# Mutating a minibinder against HisH

The target is the bacterial imidazole glycerol phosphate synthase subunit HisH.

Target sequence: MSKTQIAILDYGLGNIRSIRNALVNQGGNPLVTRNKEKILKASGLILPGVGAFPHGMQNLNNYGLVPTIEKYVGTGKPLMGICLGMQMLMESSQEYQSCKGLGFIKGGVSRLPLKLSQDNRLPHVGWKRIVPSSGKTWETGILKSLSSELFYYFAHSYAAFPKLSENIYAWTEDRSMKFVSAIRNDNVFGVQFHPEKSGAAGLAIMRNFLAECRKNTSVILSRNED

Starting binder: MTYKEALKIILSQVEDKLEEYKKLGFDEEMLKIIIIAIFYYVLEDVKDDKELFKELEEMEKIYLNNLENVEEVFEEFKKEV

Predicted starting complex, target first:
Amino acid sequence: MSKTQIAILDYGLGNIRSIRNALVNQGGNPLVTRNKEKILKASGLILPGVGAFPHGMQNLNNYGLVPTIEKYVGTGKPLMGICLGMQMLMESSQEYQSCKGLGFIKGGVSRLPLKLSQDNRLPHVGWKRIVPSSGKTWETGILKSLSSELFYYFAHSYAAFPKLSENIYAWTEDRSMKFVSAIRNDNVFGVQFHPEKSGAAGLAIMRNFLAECRKNTSVILSRNED
Amino acid sequence: MTYKEALKIILSQVEDKLEEYKKLGFDEEMLKIIIIAIFYYVLEDVKDDKELFKELEEMEKIYLNNLENVEEVFEEFKKEV
Repeated sequence: MSKTQIAILDYGLGNIRSIRNALVNQGGNPLVTRNKEKILKASGLILPGVGAFPHGMQNLNNYGLVPTIEKYVGTGKPLMGICLGMQMLMESSQEYQSCKGLGFIKGGVSRLPLKLSQDNRLPHVGWKRIVPSSGKTWETGILKSLSSELFYYFAHSYAAFPKLSENIYAWTEDRSMKFVSAIRNDNVFGVQFHPEKSGAAGLAIMRNFLAECRKNTSVILSRNED
Repeated sequence: MTYKEALKIILSQVEDKLEEYKKLGFDEEMLKIIIIAIFYYVLEDVKDDKELFKELEEMEKIYLNNLENVEEVFEEFKKEV
């Protein structure tokens, strides 16, 4: 049986090798690509990225990938944004200058109000837990059935601030502040941490993402018959 | 903020993370992510000072082009403080 094919979007930014390796480890069939037809045919899409929001959006625009991502999301197939990729799912960012994002999740991206000190290390870097935004467990999606005692690797200085509470998938508390560590809107997921660098806990998220891709393919076929 | 003030902030953050990851082992991809995050935060604070912004971008590039020798890069910049 062929493995589930996942497109990893290659727009010049992100930790692609580790993401690819994590998916292979979990039985996926990753394809690193910017080819529009291959992206649209994939069972899942990963939007990676590290660095500045305006730079990431500029690269997506320069490759003409924004309409492709929008069309992909319109199919109802799963998308996961990682780190910068999560942030670009938001409507805008207030970095150096205002910049529009992909706009799948209402709200913006802003700098974390961290002080440069030993107690509030900058950027927000290290191993932190994530907790459900509501209830005691995640019942569906890429975080399904994961323990809130697991640790994930964070390295960021900006955070997403969803306007709608229903789009908040997980929180993380760090010292004197609490920030959104995962977001969701239907089949669009985002994680602020790096599952590809988070050991067994991160691999479990990759496994859950693959499960969403396989399950959603069946749902998509049913909807298309309507 | 001056160049030396920005340099001290960056060096403090880099030193802190190098010590943490010496105990856990080095991964160049993790280090790349950390360097980008540190500079991204500081660059926001100096965005209106074009010359300082450019100097720090060049400093970031030096780190990113020498991840396998990050401790040597750190020691060279430390001499400027």

Every structure and binding effect described here is a computational prediction, and none was measured.

1. Met30 to Phe versus the starting binder, our initial template: the advantage in predicted binding went to the template. Met30, on the binder's second helix, lay against the target's Tyr153 and Lys197. With Phe there, the model could not place the binder reliably. A rigid ring may not fit where a flexible methionine did.

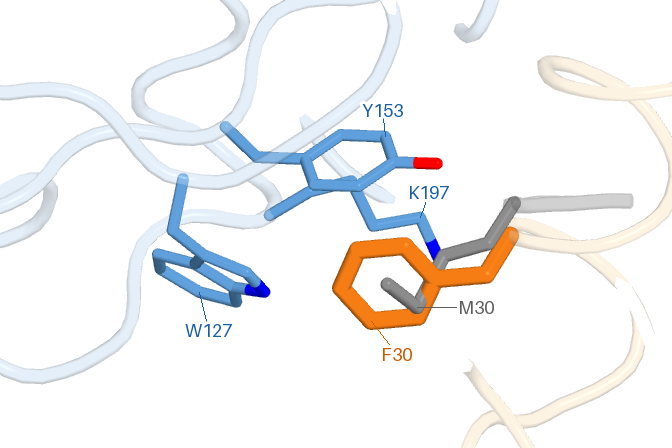
Met30 to Phe near the target's Trp127, Tyr153 and Lys197, with the old side chain gray, the new one orange and target residues blue. Only one of the repeated predictions is pictured each time, with dashes for its possible hydrogen bonds; some don't hold up in repeat predictions, and the text doesn't count them.

2. If you made Asp16 to Trp, predicted binding stayed about where it was. Asp16, on the first helix, formed a salt bridge with the target's Arg121. Trp gave that up but spread across the target loop from Gln118 to Arg121, and the binder's Gln13 gained a hydrogen bond to the backbone of the target's Asn120. The new contacts may have offset the lost charge pair. The template was kept.

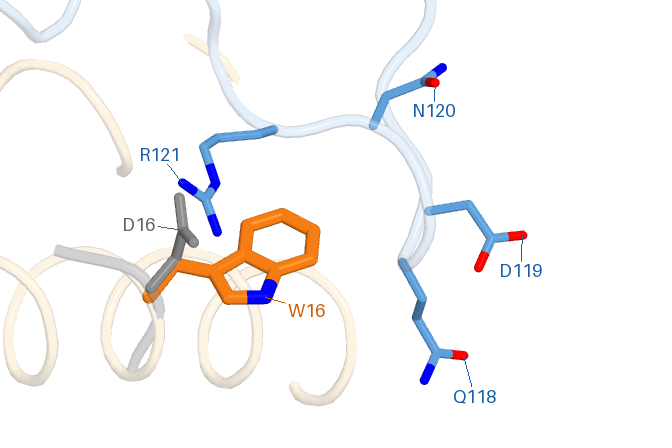
Asp16 to Trp beside the target's Gln118, Asp119, Asn120 and Arg121.

3. According to the structural model, Gln13 to Met left binding essentially unaffected. Gln13, also on the first helix, touched the target's Leu122 and hydrogen-bonded to its backbone. Met kept only the touch, which suggests that the bond was dispensable or that a greasier contact made up for it. Gln stayed.

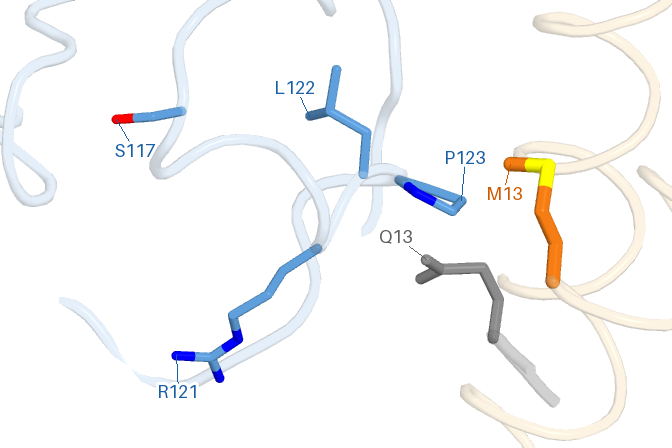
Gln13 to Met with the target's Ser117, Arg121, Leu122 and Pro123.

4. Ile36 to Tyr versus the template: the template had the better predicted binding. Ile36, on the second helix, rested on the target's Val50 and Gly51, while the Tyr variant had no trustworthy bound arrangement. Glycine lets a partner come right up to its backbone, and that close approach probably left little room for a long aromatic side chain.

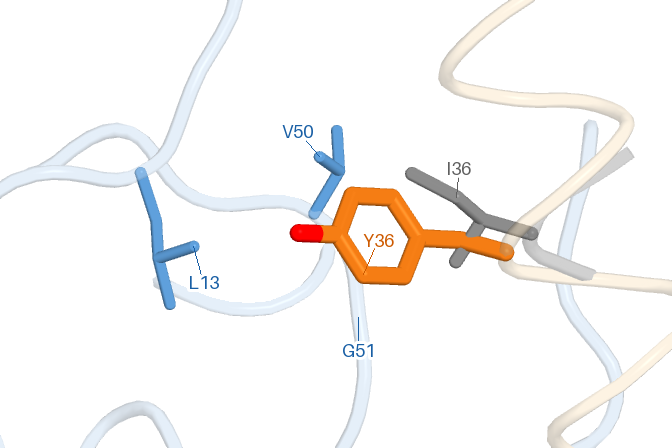
Ile36 to Tyr near the target's Leu13, Val50 and Gly51.

5. With Glu44 changed to Tyr, expected binding held roughly steady. Glu44, late in the second helix, hydrogen-bonded to the target's Tyr158 and to the backbone of its Tyr96, and also leaned on Arg111. Tyr lost those bonds and lay against the target's Glu95 and Arg111. Glutamate's polar contacts were apparently replaceable, but with no gain the template was unchanged.

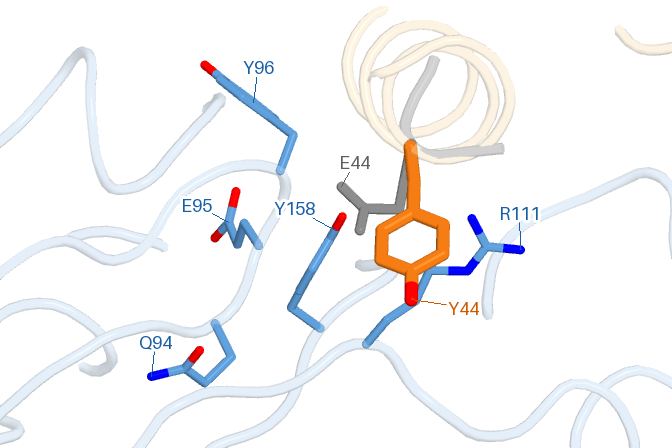
Glu44 to Tyr among the target's Gln94, Glu95, Tyr96, Arg111 and Tyr158.

6. In the model, Ile38 to Val decreased binding. Ile38, on the second helix, made a nonpolar contact with the target's Pro123. Val is just one carbon smaller, yet the complex became uncertain. The extra carbon may have been needed to reach the proline or to support the binder's own helices.

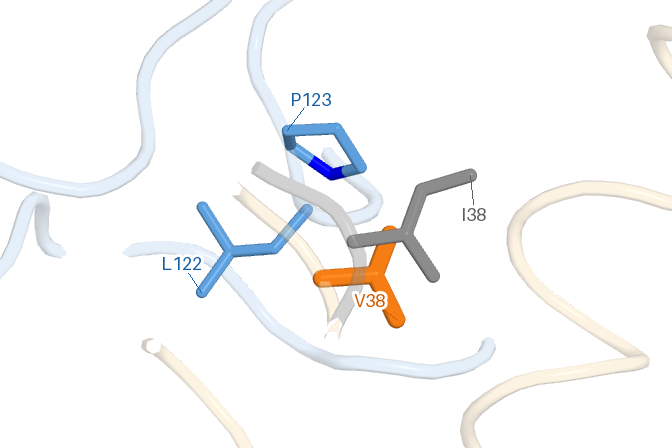
Ile38 to Val next to the target's Leu122 and Pro123.

7. Glu44 to Leu versus the template: predicted binding favored the template. Leu could not make glutamate's hydrogen bonds to the target's Tyr96 and Tyr158, and no convincing complex emerged. Losing those bonds is an incomplete explanation, since Tyr had lost them too without a penalty. A branched, purely nonpolar side chain may have sat awkwardly beside the target's charged Glu95 and Arg111.

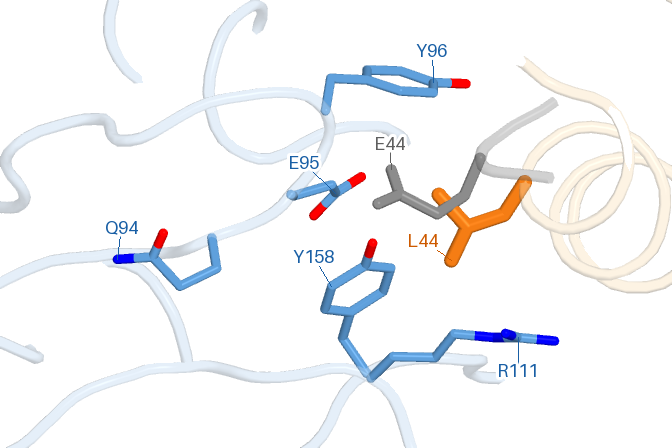
Glu44 to Leu among the target's Gln94, Glu95, Tyr96, Arg111 and Tyr158.

8. If you made Ile33 to Met, predicted binding went up. Ile33, on the second helix, touched the target's Ala155 and His194. Met kept His194 and traded Ala155 for Val50 and Tyr153. Its longer, unbranched chain probably let it bend into nonpolar space that Ile could not reach. This variant became the template.

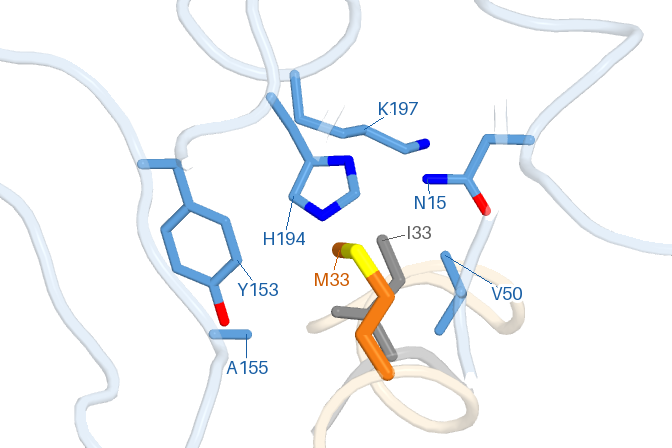
Ile33 to Met with the target's Asn15, Val50, Tyr153, Ala155, His194 and Lys197.

9. According to the model, Phe53 to Arg weakened binding. Phe53, on the third helix, sat against the target's Tyr96. Arg still reached that ring, though the binder's Glu44 lost touch with the target's Glu95. An aromatic partner likely suited the tyrosine better than a flexible, charged one, so Phe remained.

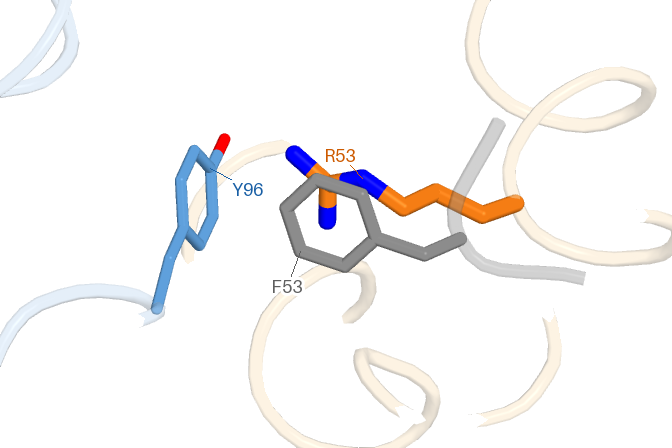
Phe53 to Arg beside the target's Tyr96.

10. Lys47 to Ile versus the template: a large predicted advantage to the template. Lys47, in the loop after the second helix, also lay against the target's Tyr96. With Ile, the binder's position could no longer be pinned down. Lysine can lay its long chain along a ring while keeping its charge in water, and short, branched Ile may have lacked the reach or disturbed the loop.

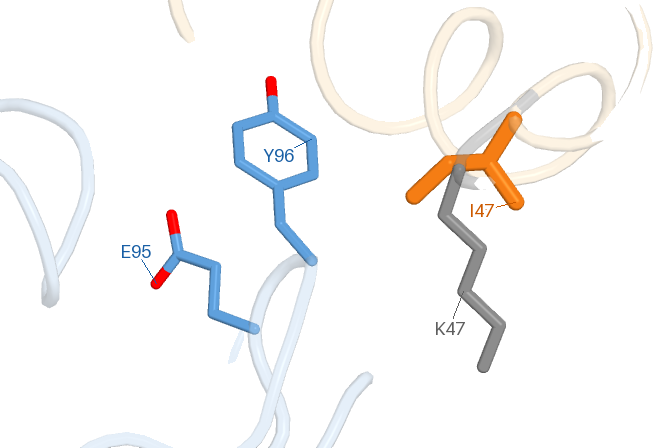
Lys47 to Ile near the target's Glu95 and Tyr96.

11. When Glu44 was changed to Gly, predicted binding rose. Glutamate's hydrogen bonds to the target's Tyr96 and Tyr158 vanished, and Gly only grazed those residues and Arg111. Elsewhere, the binder's Phe26 met the target's Tyr153, and the backbone of its Met30 hydrogen-bonded to that tyrosine. The binder's Gln13 and Glu29 lost side-chain contact with the target's Leu122 and Asn15, respectively. Since neither Tyr nor Leu had helped here, removing the side chain may have given the helix room to settle. Gly44 joined Met33 in the template.

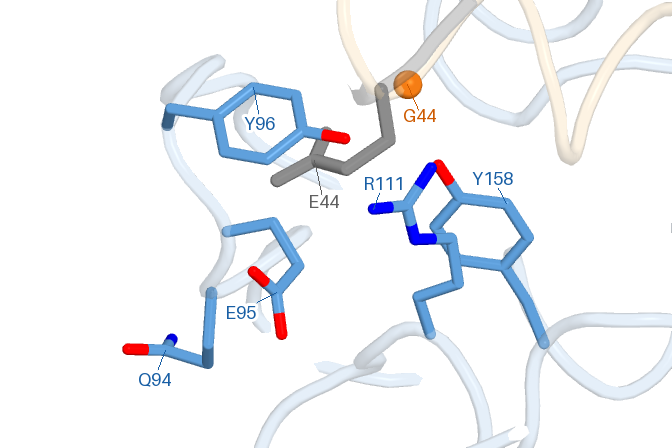
Glu44 to Gly among the target's Gln94, Glu95, Tyr96, Arg111 and Tyr158.

12. In the structural model, Tyr40 to Gly greatly increased binding. Tyr40, one helical turn from Gly44, had pressed on the target's Gly51 and Ala52. Gly merely brushed the target's Tyr96, Ser157 and Tyr158, and the whole binder shifted. The new contacts with Tyr153 from the previous variant disappeared, as did one between the binder's Met33 and the target's Asn15. In exchange, the first helix engaged: Gln13 hydrogen-bonded to the backbone of the target's Asn120, Asp16 formed a salt bridge with its Arg121, and Lys17 met its Val125. The bulky ring had probably been propping the binder away from a better fit. Gly40 was carried forward.

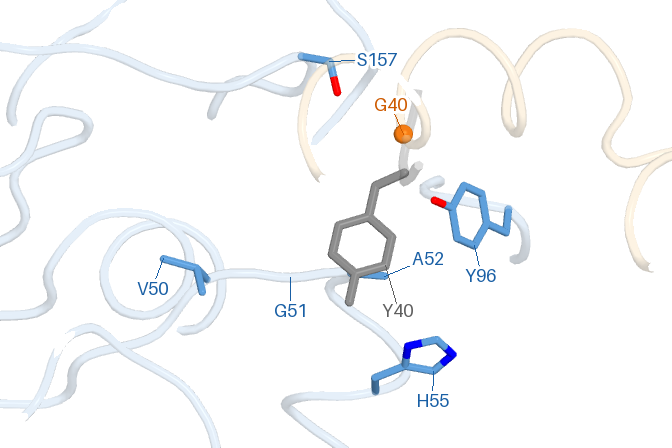
Tyr40 to Gly with the target's Val50, Gly51, Ala52, His55, Tyr96 and Ser157.

13. Lys17 to Arg versus the template: a tie in predicted binding. Arg kept lysine's contact with the target's Val125 and added a hydrogen bond to the backbone of its Leu122. It also came up against the target's Arg121, putting like charges close together. Repulsion may have cancelled the gain, and Lys was retained.

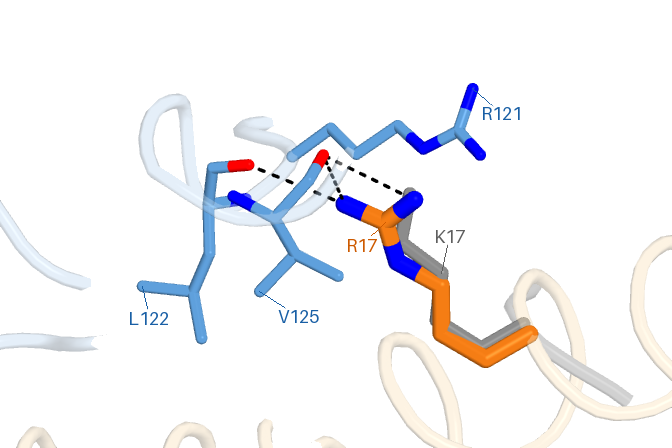
Lys17 to Arg near the target's Arg121, Leu122 and Val125.

14. If you made Tyr41 to Gln, expected binding went down. Tyr41, on the second helix, nestled among the target's Arg111, Leu112, Leu114, Leu116, Leu122 and Ser157, and hydrogen-bonded to the Leu114 backbone. Of these contacts, Gln kept only Leu122 and a bond from its own backbone to Arg111. The binder's Met30 picked up the target's Trp127, while its Met33 lost the target's Val50. A smaller, polar side chain probably left this leucine-rich pocket underfilled.

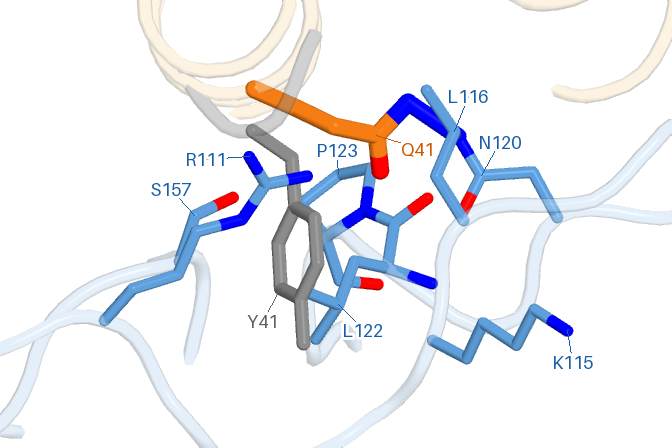
Tyr41 to Gln with the target's Arg111, Lys115, Leu116, Asn120, Leu122, Pro123 and Ser157.

15. According to the model, Lys8 to Trp sharply reduced binding. Lys8, on the first helix, lay along the target's Gln118, whereas Trp found no consistent partner. The binder's Ile9 also lost the target's Leu116, and its Asp16 lost the salt bridge to Arg121. The large ring seems to have unsettled the first helix against this target loop.

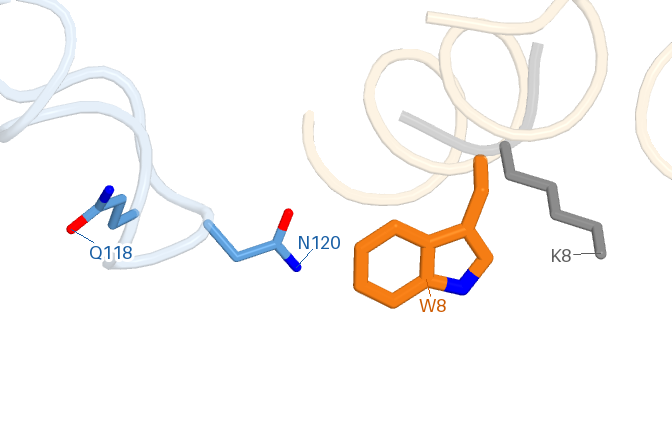
Lys8 to Trp near the target's Gln118 and Asn120.

16. Asp27 to Trp versus the template: the template was far ahead in predicted binding. Asp27, in the loop between the first two helices, formed a salt bridge with the target's Lys197. Trp removed the charge, and the model no longer settled on a dependable complex. The lost pairing may have been responsible, or the added bulk may have distorted the turn.

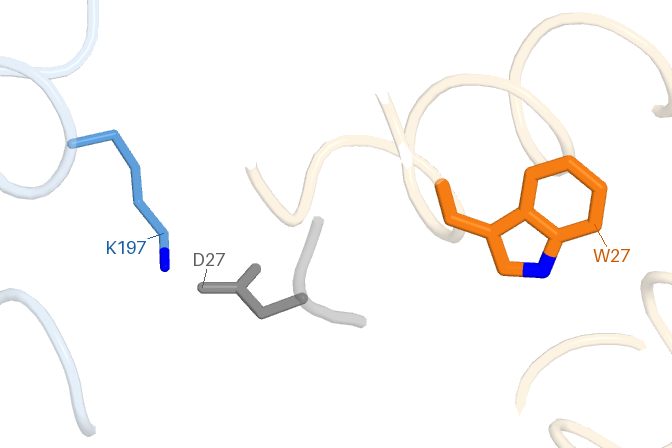
Asp27 to Trp beside the target's Lys197, with the variant overlaid on the template's bound position.

17. With Leu43 changed to Val, predicted binding fell. Both side chains touched the target's Tyr96 from the second helix, so the local contact does not explain the result. Farther away, the binder's Ile9 and Asp16 again parted from the target's Leu116 and Arg121. Val is shorter and less suited to helices, and may have subtly changed how the binder sat. Leu stayed.

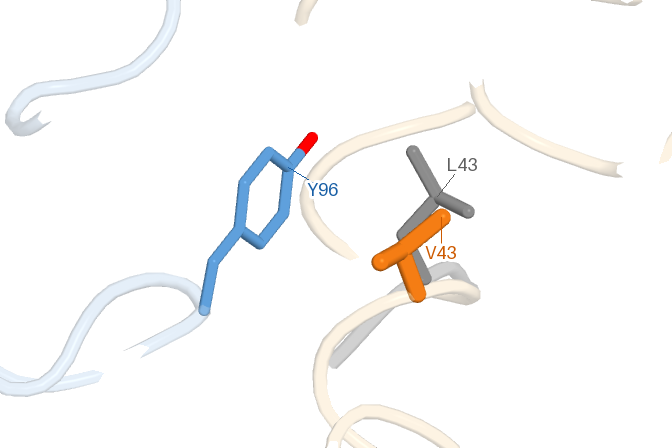
Leu43 to Val beside the target's Tyr96.

The best design overall was variant 12, carrying Ile33 to Met, Tyr40 to Gly and Glu44 to Gly. It was predicted to bind far better than the starting binder, with a confidently modelled interface.

Final binder: MTYKEALKIILSQVEDKLEEYKKLGFDEEMLKMIIIAIFGYVLGDVKDDKELFKELEEMEKIYLNNLENVEEVFEEFKKEV

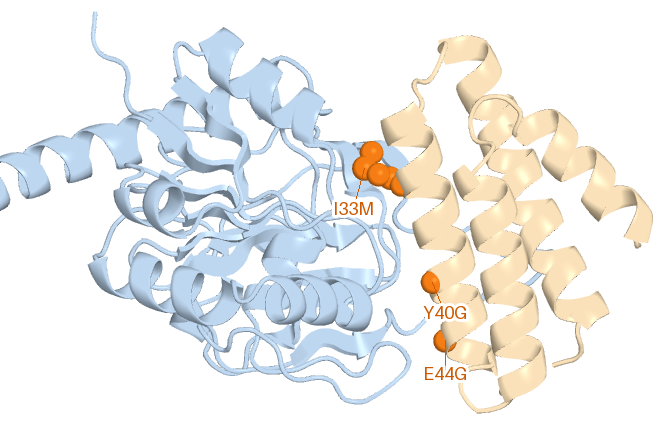
The whole final complex, with the target pale blue, the binder pale orange and the positions that differ from the start as orange spheres.

For this target, the predictions favor a second helix that fits closely, with bulk only where there is room for it. Tyr41 suits the target's leucine-rich pocket, flexible methionines at binder positions 30 and 33 suit the surface around its Tyr153, and Ile36 suits its Val50 and Gly51. At binder positions 40 and 44, the predictions favor glycine, even at the cost of existing contacts. The gain from Gly40 was seen only with Gly44 already present.

Around that center, the models favor the binder's Leu43, Lys47 and Phe53 against the target's Tyr96, and acidic Asp27 opposite its Lys197. The binder's Glu29 also pairs with Lys197, and its Asp45 with the target's Arg111, though neither was varied. On the first helix, Lys8 is preferred beside the target's Gln118, while positions 13, 16 and 17 tolerated the substitutions tried without improving.

The predictions argue against aromatic rings at binder positions 8, 27, 30 and 36, against shrinking Ile38, Tyr41 or Leu43, and against Leu at 44, Ile at 47 or Arg at 53.